Biochemist: The target is a bacterial DUF5615 domain-containing protein: MASMSDFIVYLDECLDSDKLIALLKREGWAVISPRDVGTLGRSDANHLEFCAQHGYSLLTADPDDFLALHRQWQAQGRKHSGILAVYAERDLSKNMSDHDIVQAIKKLLASGVPIADQFIVLNHWR

The starting design is a 65-residue minibinder: MSKEEELKEVIYKVFSQLEKYYRSRGNEKALKIVEVFKKAIKRVEGEYLTTFLESFASAIERAEQ

The two are predicted to dock like this:
């Protein structure tokens, strides 16, 4: 079982906000920001490659682009440390807040569901 | 009911049978995995259904080791 100290989350640029970072850090998780590691403005493929190289789980608001990359990596036999996706709800009043995102990740980590090499939609874990 | 909704309802019933199976076997890790995925399946959009089930299979495989 992966411990909470082993979970390192990398934020996609759309989610790279001071508020979300603070909430994630309060849970005791390491948080990697593109602003801090010099990956700002790189392609989605480059972000995923960077995450896989460092053992980072990628948190994204762009599920379609990263699902496509995930499928490409599966076909190539390439592995990553997990993709956690959040999509915009059709009813915007039901969108996940930053708190909802953190709670969904907590539930996921507590469940024993593997994150490595998986594409997981956090909206399903609310 | 759409084809997608019909498929998810069948999957929900499969999860219900797996709950009974793992409860009778006393496999608490697998039972918890099935319970969590059973709660989540109703929210799953069709384009994400395959990856959802792949994650389920991976989780169950680990829980059976």
């Amino acid at each position: 079982m992966a411990s909470m100290s082993d979970f390192i989350v990398y934020l996609d640029e759309c989610l790279d906000s001071d508020k979300l970072i603070a909430l994630l850090k309060r849970e005791g998780w390491a948080v990697i920001s593109p602003r801090d590691v010099g990956t700002l403005g790189r392609s989605d493929a480059n972000h995923l490659e960077f995450c896989a190289q460092h053992g980072y789980s990628l948190l994204t608001a762009d599920p379609d682009d990263f699902l496509a990359l995930h499928r490409q990596w599966q076909a190539q036999g390439r592995k990553h440390s997990g993709i956690l996706a959040v999509y915009a709800e059709r009813d915007l009043s039901k969108n996940m807040s930053d708190h909802d995102i953190v709670q969904a990740i907590k539930k996921l980590l507590a469940s024993g569901v593997p994150i490595a090499d998986q594409f997981i939609v956090l909206n399903h874990w609310r | 009911m759409s084809k997608e909704e019909e498929l998810k309802e069948v999957i929900y019933k499969v999860f219900s049978q797996l709950e009974k199976y793992y409860r009778s076997r006393g496999n608490e890790k697998a039972l918890k995995i099935v319970e969590v995925f059973k709660k989540a399946i109703k929210r799953v959009e069709g384009e994400y259904l395959t990856t959802f089930l792949e994650s389920f299979a991976s989780a169950i495989e680990r829980a059976e080791q």

Where do they meet?

Structural biologist: Binder helix 2 lies against target Ser111, Val113 and Trp125. The following loop meets target Tyr87 and His124, with binder Tyr48 hydrogen-bonding to target Asp64. Helix 3 covers target Arg71, Pro114, Gln118 and Phe119. All structures and binding changes here are computed predictions, not measurements.

Biochemist: What does mutating the binder with Ile33Val + Glu45Tyr do?

Structural biologist: It scores far below the start. Ile33 in helix 2 touched target Val113, and loop residue Glu45 touched target Tyr87. The variant has no reliable placement, and neither mutation can be singled out.

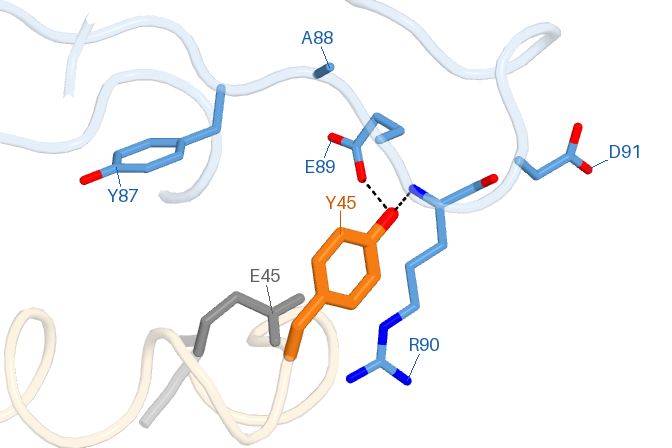
Glu45Tyr near target Tyr87 and Arg90, with the old side chain gray, the new one orange and target residues blue. These views use one predicted model apiece and draw its polar contacts as dashes; the text follows the consensus of the predictions, so the two can differ.

Biochemist: And Ser55Asn, in helix 3?

Structural biologist: That is predicted to strengthen binding. Asparagine keeps serine's hydrogen bond to target Gln118 and adds one to the backbone of target Phe119. The amide's longer reach probably outweighs some packing lost elsewhere. This becomes the parent sequence.

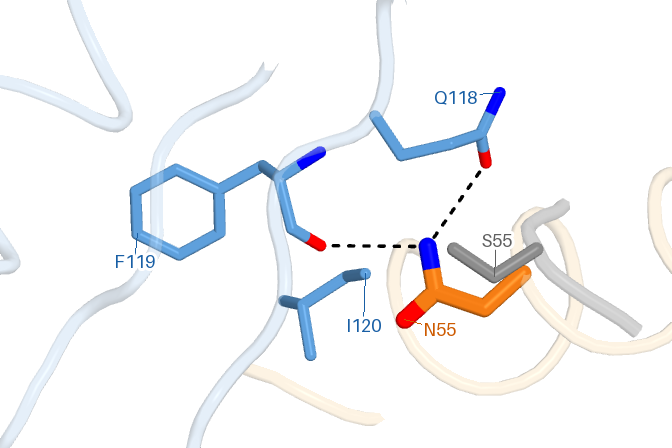
Ser55Asn with target Gln118, Phe119 and Ile120.

Biochemist: What about Phe52Pro?

Structural biologist: Predicted binding weakens sharply. Phe52 touched target His124, whereas the variant cannot be placed confidently. Proline removes the aromatic ring and probably distorts helix 3.

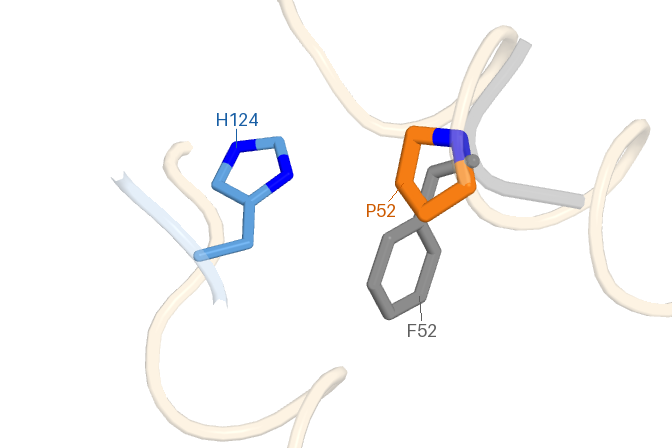
Phe52Pro beside target His124.

Biochemist: How does Glu45Asp + Arg62Glu fare?

Structural biologist: It scores above the parent sequence, and both mutations carry forward. Asp45 still touches target Tyr87, and its backbone now hydrogen-bonds to target His124. Position 62 in helix 3 stays against target Pro114 despite the reversed charge. The shorter aspartate may seat the loop better, but either mutation could be responsible.

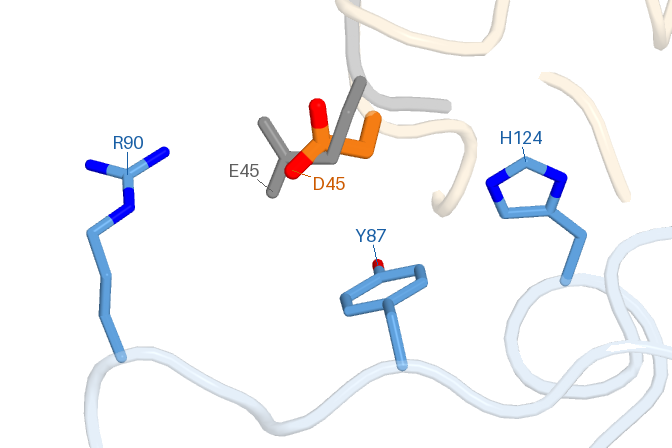
Glu45Asp with target Tyr87, Arg90 and His124.

Biochemist: Val36Ala, in helix 2?

Structural biologist: It is predicted to weaken binding greatly. Valine rested on target Ser111 and Trp125; alanine meets Gly112 and Val113 instead as the binder shifts. Valine's branched shape may hold the helix in register.

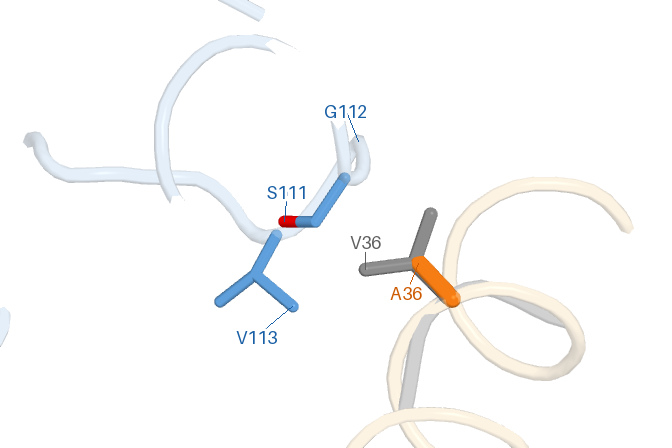
Val36Ala with target Ser111, Gly112 and Val113, the old binder overlaid on the new pose.

Biochemist: And next door, Phe37Met?

Structural biologist: It scores about level, so the parent sequence stays. Phenylalanine touched target Val113 and Trp125, while methionine keeps only Trp125. A flexible nonpolar side chain apparently suffices.

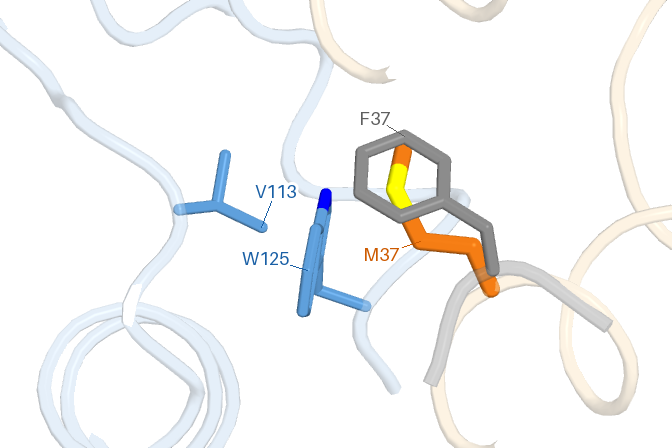
Phe37Met with target Val113 and Trp125.

Biochemist: What happens with Val44Phe + Glu62Asp?

Structural biologist: That scores below the parent sequence. Loop position 44 extends its contacts from target His124 to Glu89, Val121 and Asn123, while Asp62 stays on target Pro114. However, binder Asp45 loses its hold on target Tyr87 and His124, so the ring may gain packing at its neighbor's expense.

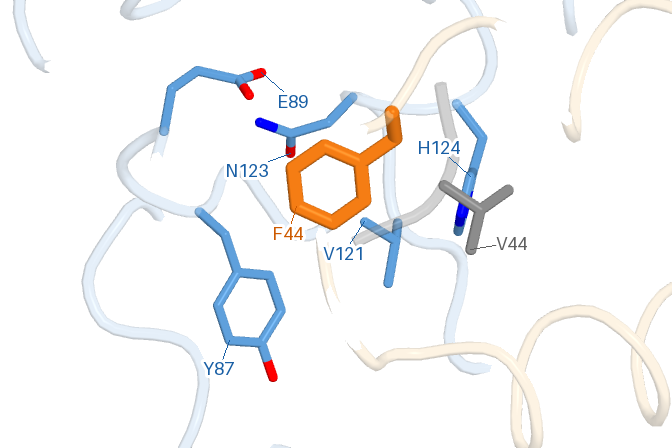
Val44Phe with target Glu89, Val121, Asn123 and His124, the old binder overlaid on the new pose.

Biochemist: Lys32Asp + Arg43Tyr, both in helix 2?

Structural biologist: Modelled binding falls steeply. Lys32 and Arg43 hydrogen-bonded to the target backbone at Ala110 and His124, respectively. Losing these long, flexible donors may explain why no dependable arrangement emerges.

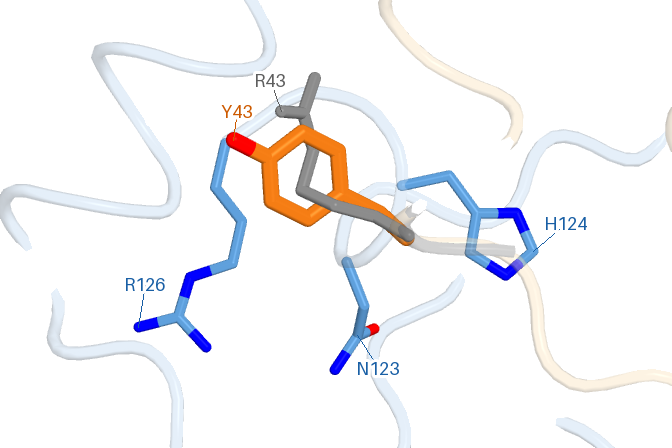
Arg43Tyr, overlaid on the earlier pose, with target Asn123, His124 and Arg126.

Biochemist: How about Asp45Phe + Phe52Leu?

Structural biologist: It scores far below the parent sequence. The binder docks differently: position 45 trades target Tyr87 and His124 for Ala88 and Asn95, and position 52, which grazed target His124, meets Glu13 and Cys14. The new packing seems a poor substitute.

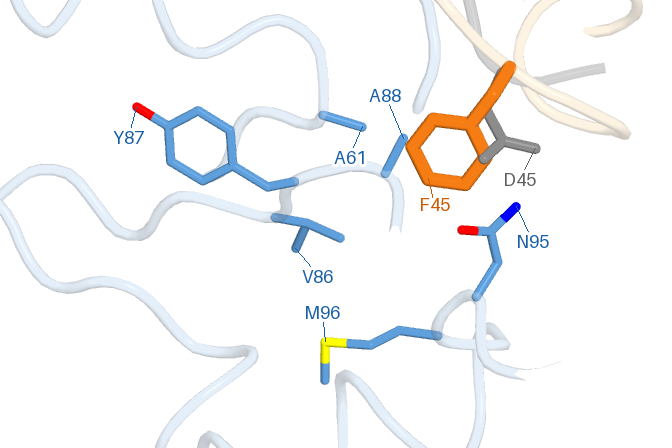
Asp45Phe with target Tyr87, Ala88 and Asn95, the old binder overlaid on the new pose.

Biochemist: And Arg43Ser + Ala59Met?

Structural biologist: The pair is predicted to weaken binding severely, leaving the placement uncertain. Serine may not reach the backbone of target His124 as arginine did, and methionine may crowd target Pro114, where Ala59 of helix 3 rested.

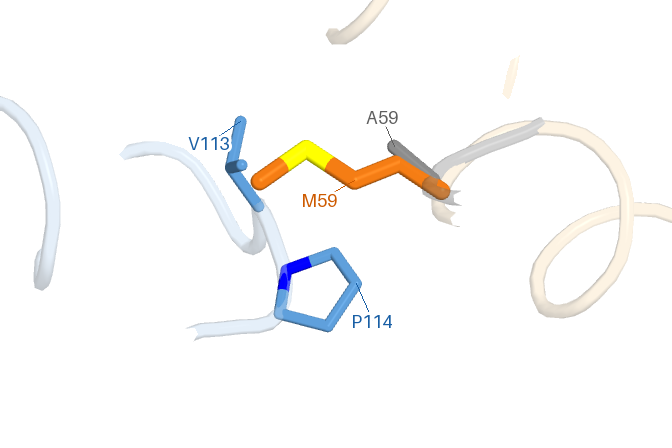
Ala59Met, overlaid on the earlier pose, with target Val113 and Pro114.

Biochemist: What does Glu54Tyr do?

Structural biologist: It scores far below the parent sequence, with no convincing docking. Glu54 in helix 3 formed a salt bridge with target Arg71. Neutral tyrosine cannot, which suggests the charge pairing matters.

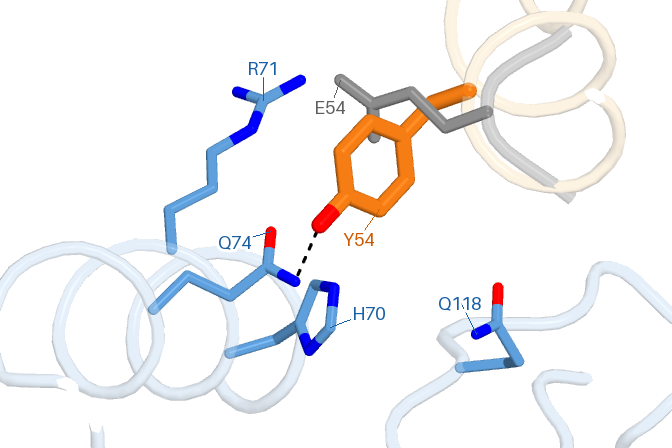
Glu54Tyr with target His70, Arg71 and Gln74.

Biochemist: And Val44Met + Glu54Lys?

Structural biologist: Predicted binding is much weaker, and the complex is unresolved. Lysine would face target Arg71 with a like charge, a plausible cause, though replacing Val44 against target His124 may contribute.

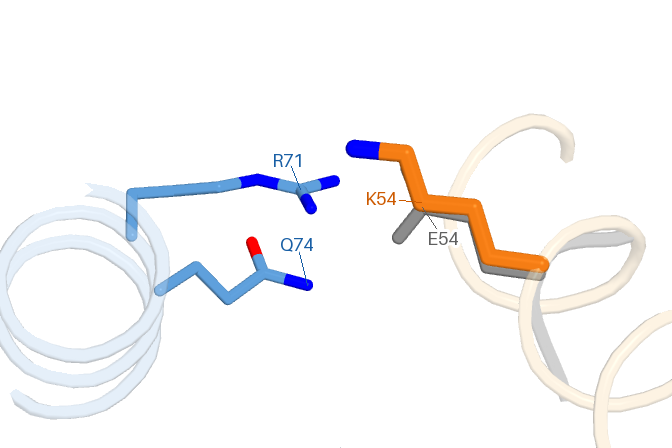
Glu54Lys, overlaid on the earlier pose, with target Arg71 and Gln74.

Biochemist: What about Gln17Glu + Thr51Ile?

Structural biologist: It is predicted to strengthen binding and becomes the parent sequence. Position 17 in helix 1 has no consistent target contact either way. Ile51 in helix 3 touches target Leu67 and Phe119, as threonine did, and binder Glu54 gains a hydrogen bond to target Gln74. Isoleucine plausibly suits that nonpolar patch better, though its effect is not isolated.

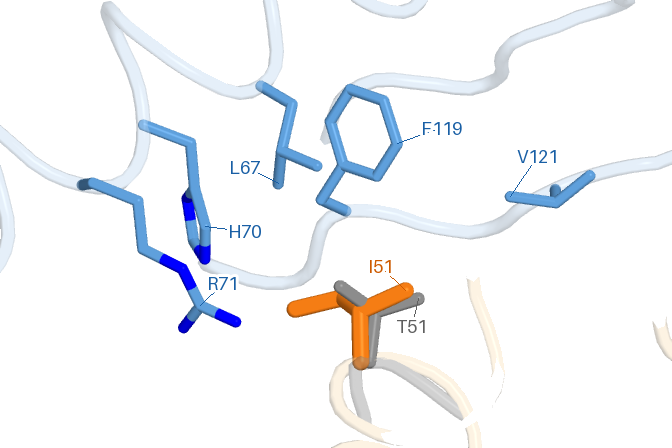
Thr51Ile with target Leu67, Phe119 and Val121.

Biochemist: Ala40Gln + Asn55Ser?

Structural biologist: This scores far below the parent sequence and finds no trustworthy orientation. Serine presumably gives up the bond to the backbone of target Phe119. Yet the starting design docked with Ser55, so glutamine may also crowd helix 2 where Ala40 brushed target His124.

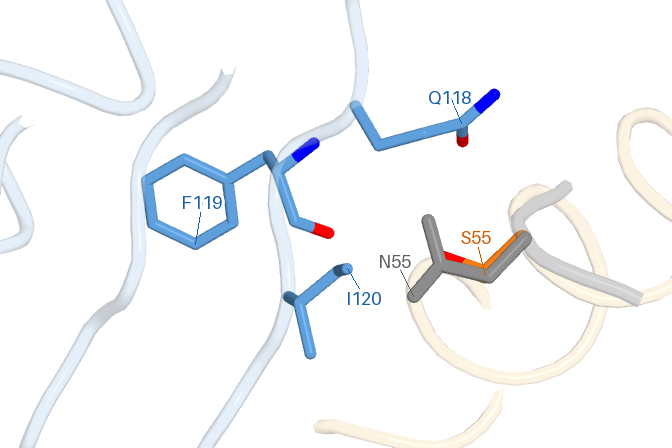
Asn55Ser with target Gln118, Phe119 and Ile120.

Biochemist: How does Ala59Pro fare?

Structural biologist: Binding is expected to weaken greatly. Proline still touches target Pro114, but binder Ser58 loses its hydrogen bond to target Gln118, and binder Ile33 leaves target Val113. Strain in helix 3 is a likely reason.

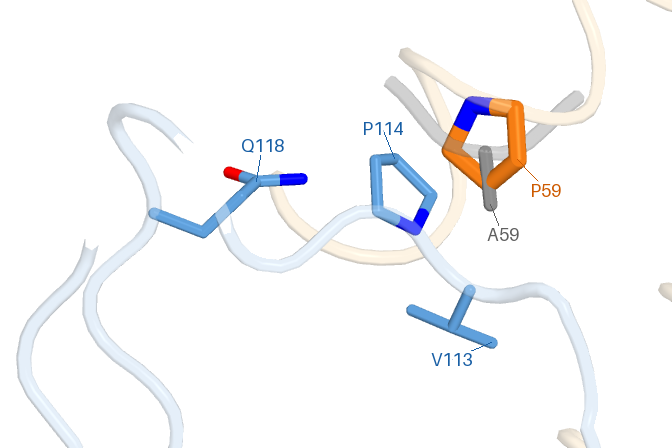
Ala59Pro with target Val113, Pro114 and Gln118.

Biochemist: And Val36Gln + Val44Tyr?

Structural biologist: It scores far below the parent sequence. Position 36 keeps target Ser111 and Trp125, and position 44 keeps His124. But binder Asp45 loses its backbone hydrogen bond and approaches the like-charged target Glu89. The larger, more polar replacements may displace the loop.

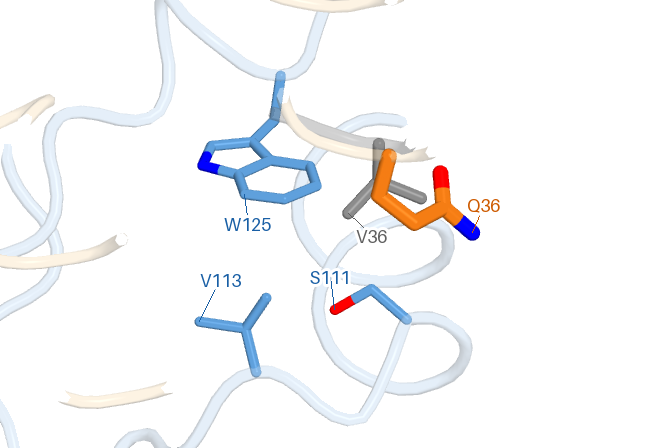
Val36Gln with target Ser111, Val113 and Trp125.

Biochemist: What about Ala59Val?

Structural biologist: A large loss of binding is predicted. Valine stays on target Pro114, but binder Ile33, Phe37 and Glu54 lose target Val113, Trp125 and Gln74, respectively. Like the methionine and proline variants, this suggests little room beyond alanine's methyl group.

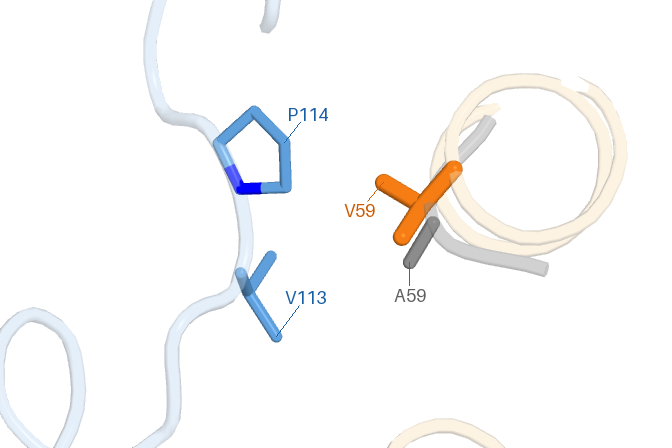
Ala59Val with target Val113 and Pro114.

Biochemist: Phe37Tyr + Ile51Val?

Structural biologist: That scores far below the parent sequence. Tyr37 retains target Val113 and Trp125, and Val51 retains target Leu67 and Phe119, but hydrogen bonds from binder Asp45 to target His124 and binder Asn55 to target Gln118 disappear. An added hydroxyl or reduced nonpolar bulk could be responsible.

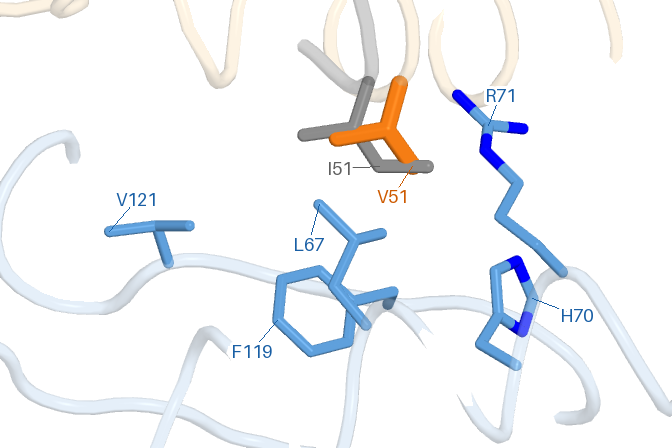
Ile51Val with target Leu67, Phe119 and Val121.

Biochemist: And Phe37Tyr + Thr50Pro?

Structural biologist: It is predicted to weaken binding sharply. Tyr37 keeps the same partners, and position 50 only skims target Arg71 before and after. The same hydrogen bonds vanish, casting suspicion on the shared tyrosine, although proline could also disturb helix 3.

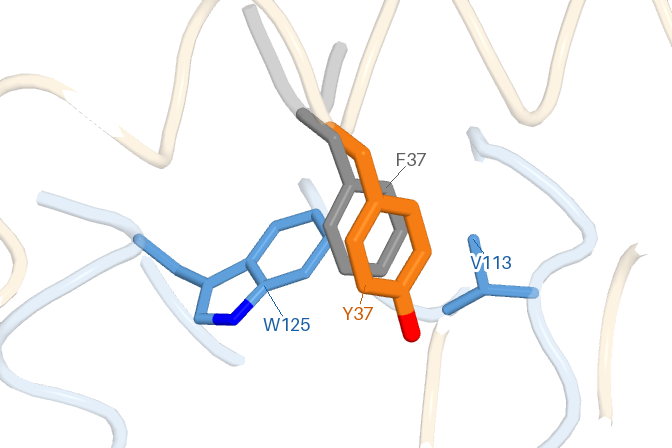
Phe37Tyr with target Val113 and Trp125.

Biochemist: Which design comes out best?

Structural biologist: The one carrying Gln17Glu + Glu45Asp + Thr51Ile + Ser55Asn + Arg62Glu, which scores far above the start with a confidently predicted interface: MSKEEELKEVIYKVFSELEKYYRSRGNEKALKIVEVFKKAIKRVDGEYLTIFLENFASAIEEAEQ

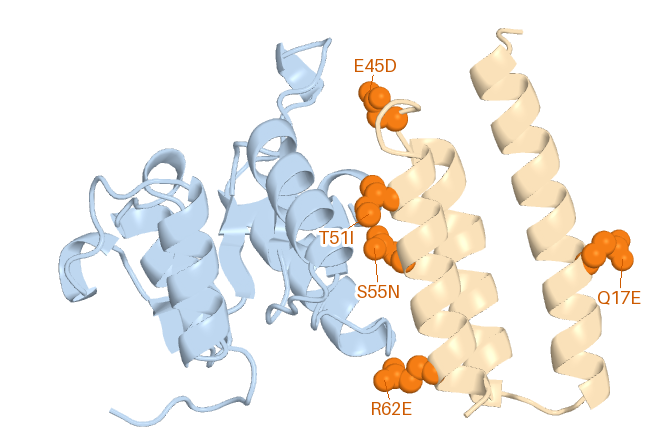
The final complex, with the target pale blue, the binder pale orange and side chains that differ from the start as orange spheres.

Biochemist: So what does this target want from a binder?

Structural biologist: The predictions favor closely fitted nonpolar side chains: binder Val36 and phenylalanine or methionine at 37 against target Trp125, Ile51 against target Leu67 and Phe119, and little Ala59 against target Pro114. Among polar contacts, they favor binder Glu54 opposite target Arg71, and binder Asn55 reaching target Gln118 and the Phe119 backbone. The preferred binder loop has compact Val44 and Asp45 beside target His124, plus Tyr48, whose contribution is untested.

They disfavor proline in helix 3, extra bulk at 59, shrinking 36 and losing the negative charge at 54. Paired mutations also argue, less directly, against large residues at 44, tyrosine at 37 and replacing Arg43.